The binder, a nanobody (VHH), covers a mixed surface on its target, a thioesterase from Gammaproteobacteria: an exposed strand edge, a greasy patch of valine and phenylalanine, and charged residues around them. No binder described here was made or assayed; the structures are computed models, and every effect on binding is a prediction. Residues are numbered sequentially along each chain, not by an antibody scheme.

Target sequence: MENLLQDFPVVTEIPVAWGEMDALQHVNNVVYFRYFETARIDYFRHIQLMEDIAITQIGPVLSETQCRYKIPVTFPDTLLVGSRVSDVQADRFSMEYQVVSKKLGKVTTTGSATVVMFDFKNGTKAKLSERILDAIQTLQDLPS

Starting nanobody: EVQLVESGGGLVQAGGSLRLSCVASGITDGLKLMAWYRQPPGNERDWVATIDLEHTYYADSVKGRFTVSRDNAKNTLYLQMNSLEPEDTATYYCWDILDDIWGQGTLVTVSS

Predicted complex (target, then binder):
Amino acid sequence: MENLLQDFPVVTEIPVAWGEMDALQHVNNVVYFRYFETARIDYFRHIQLMEDIAITQIGPVLSETQCRYKIPVTFPDTLLVGSRVSDVQADRFSMEYQVVSKKLGKVTTTGSATVVMFDFKNGTKAKLSERILDAIQTLQDLPS
Amino acid sequence: EVQLVESGGGLVQAGGSLRLSCVASGITDGLKLMAWYRQPPGNERDWVATIDLEHTYYADSVKGRFTVSRDNAKNTLYLQMNSLEPEDTATYYCWDILDDIWGQGTLVTVSS
Repeated sequence: MENLLQDFPVVTEIPVAWGEMDALQHVNNVVYFRYFETARIDYFRHIQLMEDIAITQIGPVLSETQCRYKIPVTFPDTLLVGSRVSDVQADRFSMEYQVVSKKLGKVTTTGSATVVMFDFKNGTKAKLSERILDAIQTLQDLPS
Repeated sequence: EVQLVESGGGLVQAGGSLRLSCVASGITDGLKLMAWYRQPPGNERDWVATIDLEHTYYADSVKGRFTVSRDNAKNTLYLQMNSLEPEDTATYYCWDILDDIWGQGTLVTVSS
């Protein structure tokens, strides 16, 4: 496997399901956003964000998402979805996704999201905690 | 510039239902990260619900009774309120979280 995901600290393995095919026998375009969500949650688990949410009630909401389709994906296949954080601000950050097909050995899809921190107890935007900022930096600095 | 106008408020008996609408103008990219707040008489605003691009989130006091939704073809945010209780009496506001823009509110009164 080439280093197609060398710049991505978290790589999530996702098997393509038969039921994800559309009438044209390719993964339906909307399904890729679910793949991105799966990768996003996997990233959050690596920085233990889910544990923080359970205590503080401060967690991520999604304000923007994009997907660029380069090569159609077909069943059977297994996807490697790389995720990373960029553009960190006081109350938000961007996520970037890169999808590699094991079958094709190529990048098939890229995507991005803007994640805003929200206080669900008070219903307001919230700042990223120092712990989460440090966890993101540590994870992004790890050798792959 | 974005403007938000709520409607659909009114008087309803306890146990009843109402659907609130929030129509946005000046939106270029559709509704993305939106919330409903309410202000009971003589009290501060309370968060009700938030909708982002993929999920909805609710205050504990309204879970299972209220549903937030969005129709981007109409640039409209909705709040379906079921099983209304007198404590739901409030002015309801929609809020564009990213732009920090609020509507003027619509009054909901729930009688016993």

In the starting model, binder L53 paired backbone to backbone with target L62, and binder D52 hydrogen-bonded to the L62 backbone. Binder L33, W47, T50 and Y57 lay over target V61, V116, F118 and F120. Around this core, binder K32 formed a salt bridge with target E64, E54 did so with target R40, and H55 hydrogen-bonded to target E37. In CDR3, binder I97 lay against target F118 and K125, and L98 against target S63.

## Design 1: L53I/I97V

The mutations L53I, in CDR2, and I97V, in CDR3, were predicted to improve binding. I53 kept the backbone pairing with target L62 and the packing along L62, S63, E64 and T65. V97 kept its contacts with target F118 and K125, including a backbone hydrogen bond to K125. Because the listed contacts did not change, they do not explain the gain. Both mutations entered the parent sequence.

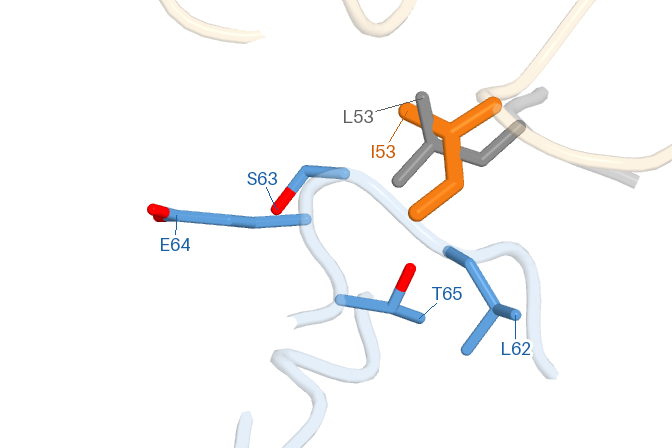
Binder L53I beside target L62, S63, E64 and T65, with the old side chain in gray, the new one in orange and target residues in blue. In every panel, a dashed line is a polar contact in that particular model; the text follows the consensus of the predictions, so the two can differ.

## Design 2: D52E/I53T/H55F

With three CDR2 mutations, D52E, I53T and H55F, this design scored far below the parent sequence. E52 still reached target V61 and the L62 backbone. T53 kept the backbone pairing but touched only L62, losing S63, E64 and T65. F55 lost the hydrogen bond that H55 had made to target E37, probably because a phenylalanine side chain cannot form one. The parent sequence was retained.

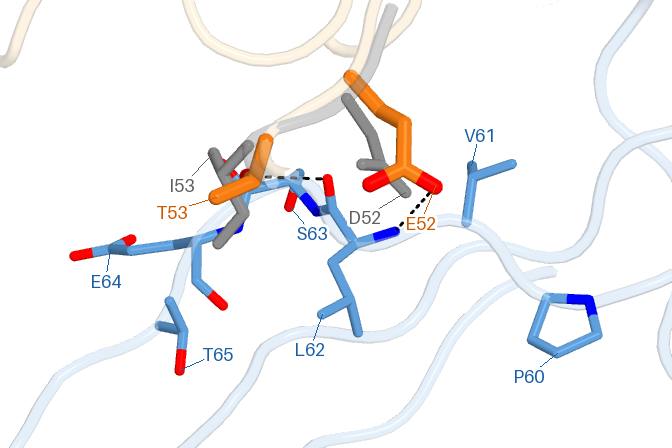
Binder D52E and I53T near target P60, V61, L62, S63, E64 and T65.

## Design 3: T50Y/Y57A/L98H

The predicted effect of combining T50Y, Y57A and L98H was strongly negative. Y50 exchanged T50's contact with target F118 for V61 and F120, while A57 kept F120 but lost V61. H98 gained hydrogen bonds to target S63 and, through its backbone, R92. These additions did not rescue the design; alanine's small size may have left the patch under position 57 poorly covered. The parent sequence stayed in place.

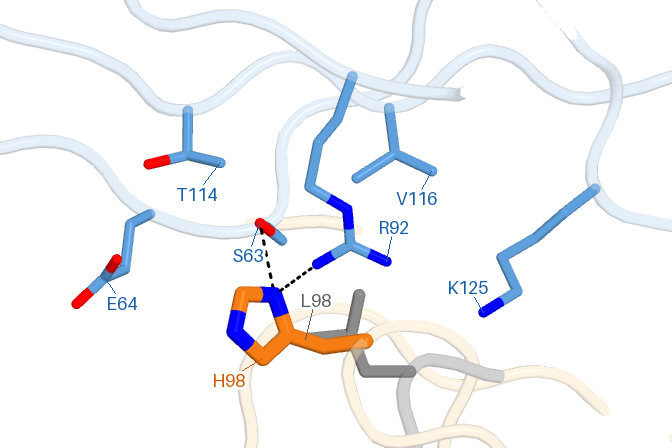
Binder L98H among target S63, E64, R92, T114, V116 and K125.

## Design 4: K32H/L33I

Changing two neighbors in CDR1, K32H and L33I, was expected to give a weaker binder. H32 hydrogen-bonded to the backbone of target S63 but lost K32's salt bridge with target E64. I33 touched L62 and S63 as well as V61 and V116, so position 33 had not lost contact. Loss of the charge pairing at position 32 is a plausible reason for the decline. Neither mutation was kept.

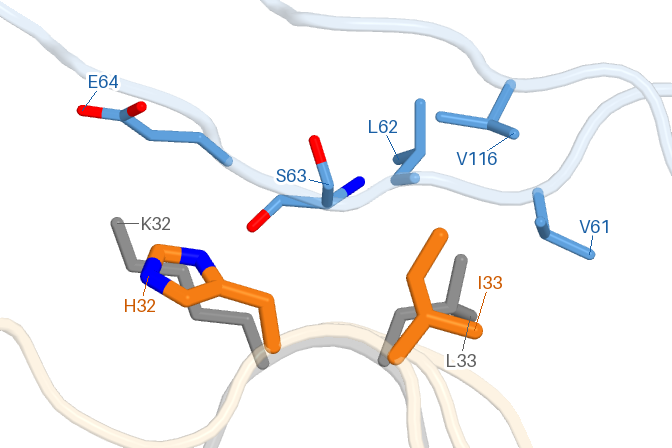
Binder K32H and L33I facing target V61, L62, S63, E64 and V116.

## Design 5: I53L/E54D

I53L, which restored the starting residue, was joined with E54D, and the pair scored below the parent sequence. L53 made the same contacts as I53. D54 lost both the salt bridge with target R40 and the packing on L62, yet remained near the like-charged E37. Aspartate's shorter side chain may explain the lost reach, although the two mutations were not separated. The parent sequence did not change.

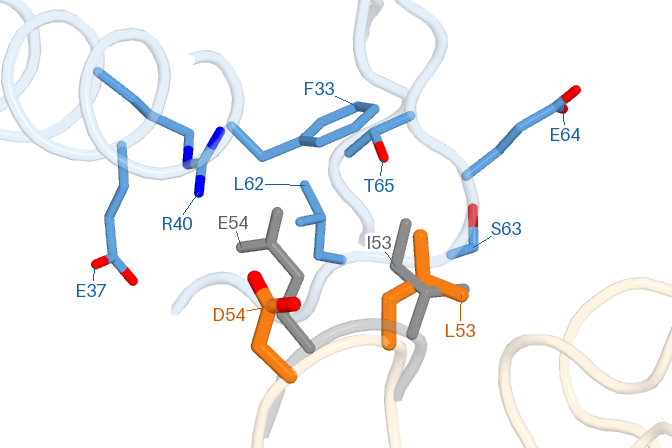
Binder I53L and E54D near target F33, E37, R40, L62, S63, E64 and T65.

## Design 6: K32L/L33I

K32L, again paired with L33I, was predicted to impair binding severely. L32 made only marginal contact with target L62 and S63, and the salt bridge with E64 was gone. I33 made the same contacts as in design 4, but V97 lost its backbone hydrogen bond to target K125. Since only position 32 differed from design 4, leucine appeared less suitable there than histidine, perhaps because it offers no polar group. The mutations were dropped.

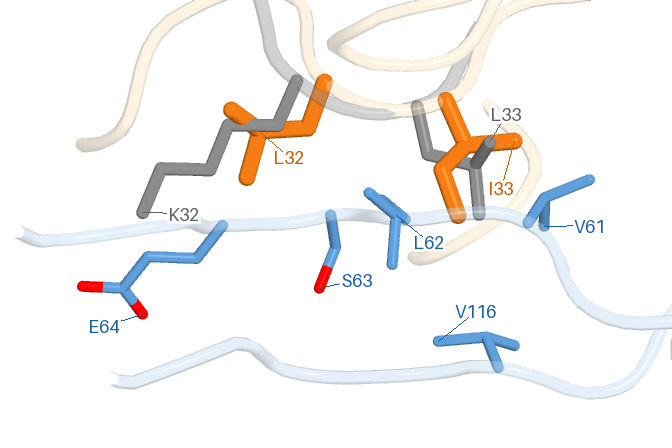
Binder K32L and L33I facing target V61, L62, S63, E64 and V116.

## Design 7: D52H/Y57R

Two further CDR2 mutations, D52H and Y57R, placed this design far below the parent sequence. The whole binder shifted on the target. H52 packed on target V61 and F120 but lost the hydrogen bond to the L62 backbone; R57 gained one to target Q57 and lost V61. Binder K32 also lost its salt bridge with target E64. Placing a charged arginine over a greasy patch may have favored the shift. The parent sequence was kept.

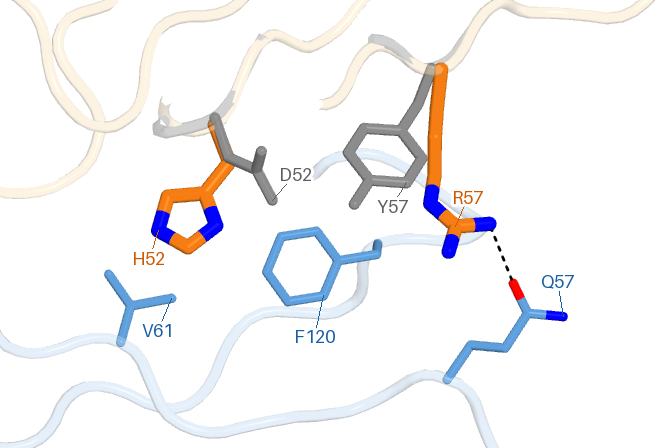
Binder D52H and Y57R near target Q57, V61 and F120, with the old binder laid onto the new pose.

## Design 8: T28D/D29Y/T50L

T28D and D29Y in CDR1, together with T50L in CDR2, were predicted to improve binding. Positions 28 and 29 had no lasting target contact before or after. L50 packed on target V61, F118 and F120, where T50 had reached only F118. Nearby, binder W47 gained a hydrogen bond to the F120 backbone and W95 came to rest on F118. Leucine's larger nonpolar surface plausibly suited this patch, though T50L was not tested alone. All three mutations joined the parent sequence.

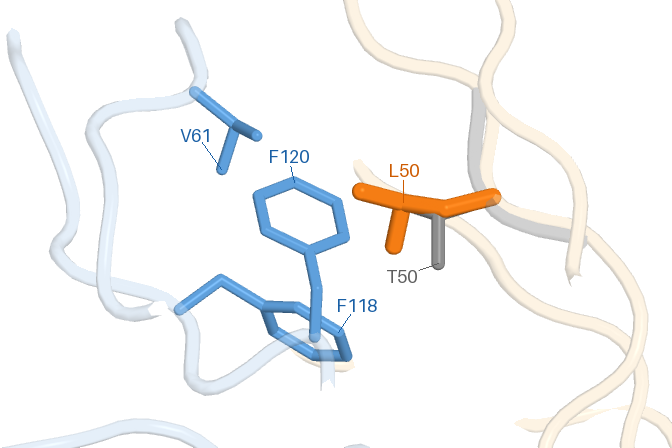
Binder T50L over target V61, F118 and F120.

## Design 9: L50H/H55F/Y57T

The CDR2 mutations L50H, H55F and Y57T were expected to yield a much weaker binder. The model did not place this variant reliably, so its contacts cannot be compared with the old ones: L50 on V61, F118 and F120, H55 to E37, and Y57 on V61 and F120. Polar side chains at positions 50 and 57 may suit the nonpolar patch less well. The parent sequence remained as it was.

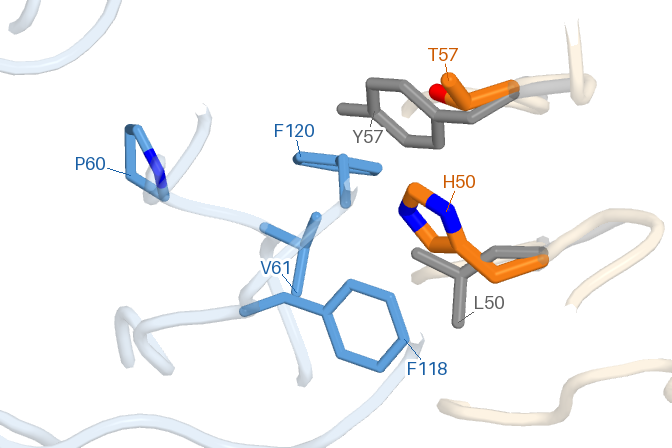
Binder L50H and Y57T near target P60, V61, F118 and F120, with the variant laid onto the earlier design's pose.

## Design 10: L33Y/Y57I/W95L

L33Y, Y57I and W95L, spread over the three CDRs, had a strongly negative predicted effect. In the parent sequence, L33 packed on target V61 and V116, Y57 on V61 and F120, and W95 on F118. No dependable arrangement emerged for the replacements, so the contacts do not show which mutation did the damage. None was carried forward.

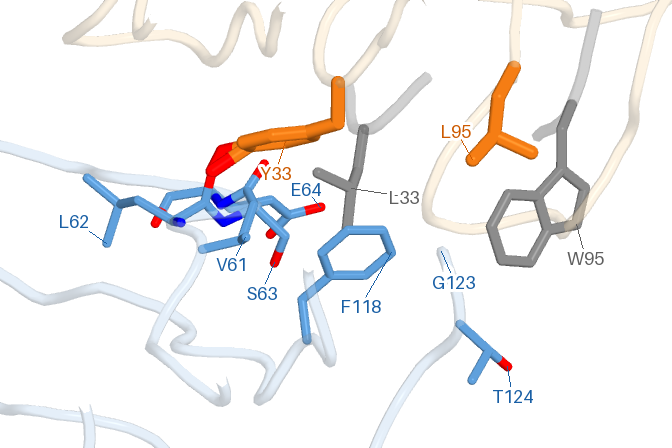
Binder L33Y and W95L near target V61, L62, S63, E64, F118, G123 and T124.

## Design 11: L33Y/L50N/Y57F

Combining L33Y, L50N and Y57F gave a design that scored far below the parent sequence. Once more the binding position was uncertain, leaving no contacts to interpret. N50 replaced a nonpolar side chain over target V61, F118 and F120 with a polar one, a likely mismatch. F57 preserved the aromatic ring, but its own effect cannot be read from this combination. The parent sequence was unchanged.

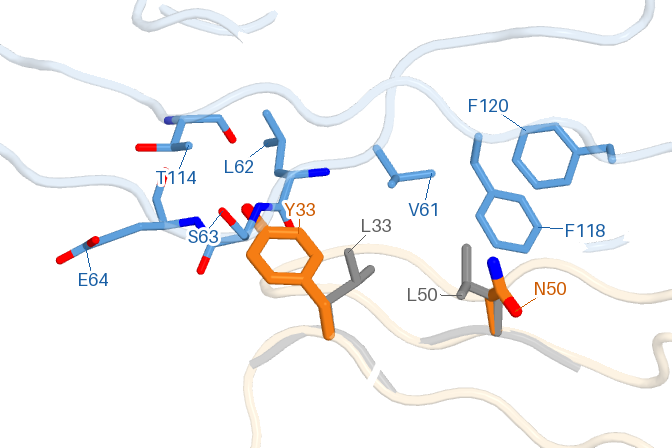
Binder L33Y and L50N near target V61, L62, S63, E64, T114, F118 and F120, with the variant laid onto the earlier design's pose.

## Design 12: D52G/Y57R/L98F

D52G, Y57R and L98F together were predicted to impair binding strongly. G52 kept only a faint contact with target L62, and R57 kept F120 but not V61. F98 reached further than L98, packing on target S63, R92, T114 and V116. That broader contact did not offset the rest; glycine, having no side chain, could not replace D52's hydrogen bond to the L62 backbone. The parent sequence held.

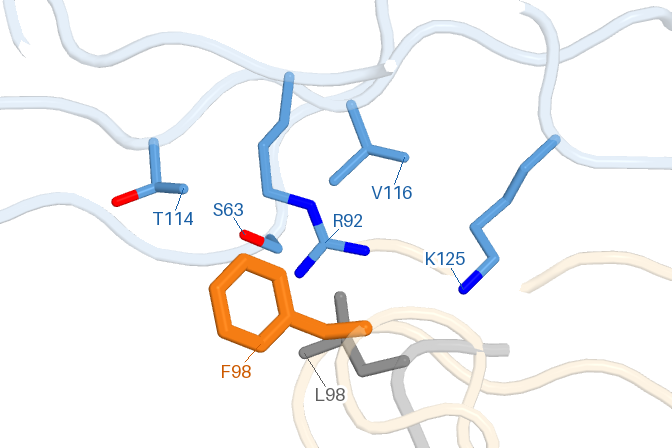
Binder L98F among target S63, R92, T114, V116 and K125.

## Design 13: L33M/L50A

L33M and L50A were expected to make a far weaker binder. M33 kept target V61 and gained S63 and F118, but lost V116. A50 had no lasting contact, giving up V61, F118 and F120. Alanine was probably too small to cover that patch, though M33 may also have contributed. Both mutations were set aside.

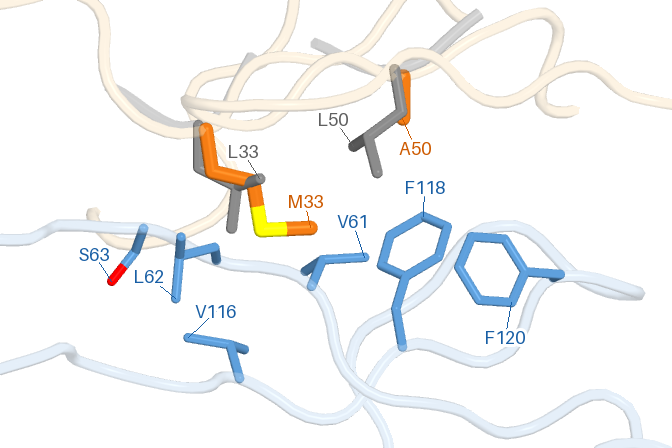
Binder L33M and L50A near target V61, L62, S63, V116, F118 and F120.

## Design 14: I53L/Y57V/D100S

I53L, Y57V and D100S, the last in CDR3, scored well below the parent sequence. L53 again reproduced the contacts of I53. V57 held target F120 but lost V61, and S100 only grazed K125. Valine's smaller, nonaromatic side chain may have covered the patch less completely. The parent sequence carried on.

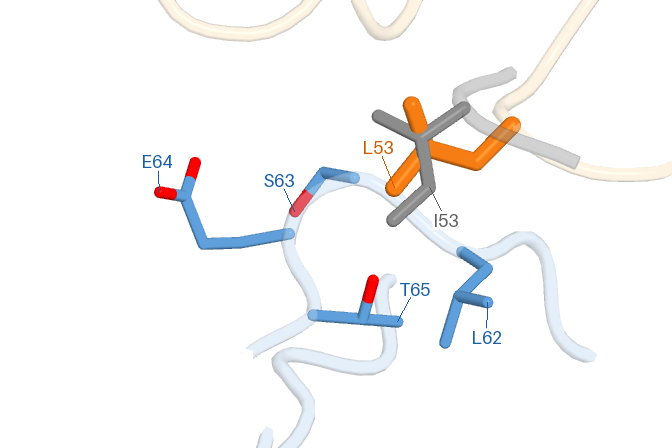
Binder I53L beside target L62, S63, E64 and T65.

## Design 15: L33Y/D100N

For L33Y with D100N, the predicted effect was again strongly negative. The model settled on no trustworthy placement. L33 had packed on target V61 and V116, whereas D100 had no lasting contact to lose. Tyrosine's greater size and polarity may fit poorly at position 33, but it was never tested alone. The parent sequence was kept.

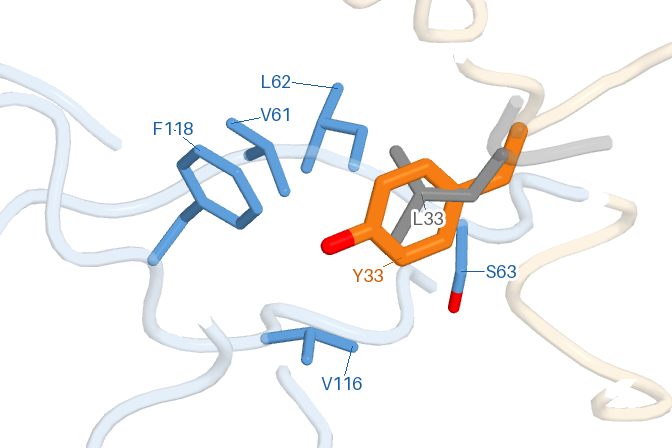
Binder L33Y near target V61, L62, S63, V116 and F118.

## Design 16: I53M/W95T/L98P

I53M in CDR2, with W95T and L98P in CDR3, was predicted to improve binding. M53 kept every contact of I53. T95 no longer touched target F118, and P98 exchanged packing on S63 for backbone hydrogen bonds to R92 and K125. Binder D100, itself unchanged, now formed a salt bridge with target K125. This new pairing of opposite charges may have helped, but the three mutations were not separated. All three were adopted.

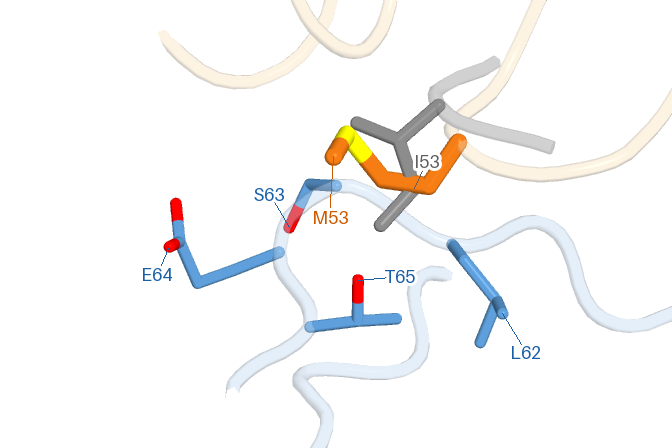
Binder I53M beside target L62, S63, E64 and T65.

## Final design and what the target favors

Design 16 was the best overall, and it was predicted to bind far better than the starting nanobody.

Final sequence: EVQLVESGGGLVQAGGSLRLSCVASGIDYGLKLMAWYRQPPGNERDWVALIDMEHTYYADSVKGRFTVSRDNAKNTLYLQMNSLEPEDTATYYCTDVPDDIWGQGTLVTVSS

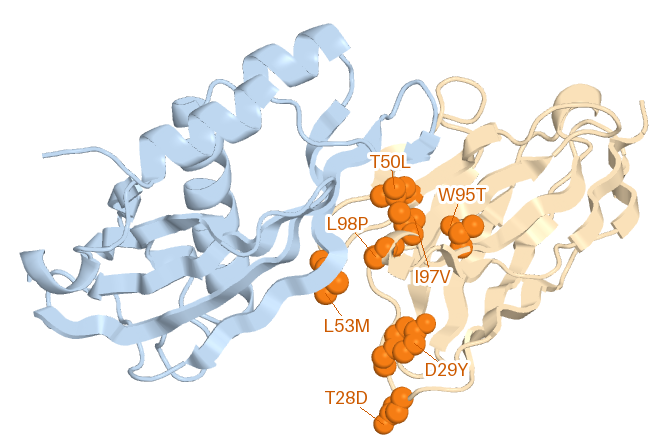
The whole final complex, with the target in pale blue, the binder in pale orange, and side chains that differ from the start shown as orange spheres.

The predictions favor a nonpolar center. At binder position 50, leucine over target V61 and F118 was preferred, while tyrosine, histidine, asparagine and alanine all appeared in weaker designs. Position 33 favored leucine; isoleucine, methionine and tyrosine accompanied losses. Y57 is best kept, since every design that replaced it scored far lower, though always alongside other mutations.

Along the strand edge, position 53 favored a long nonpolar side chain, with isoleucine and then methionine in the improved designs. D52 should stay to hold the L62 backbone. Around the rim, the predictions favor K32 opposite target E64, E54 opposite R40, and H55 beside E37. Shortening or neutralizing these charged side chains is best avoided.

CDR3 was more tolerant: V97, T95 and P98 all occurred in improved designs, and D100 is worth keeping for its salt bridge with target K125. Since mutations were always combined, these single-position preferences remain provisional.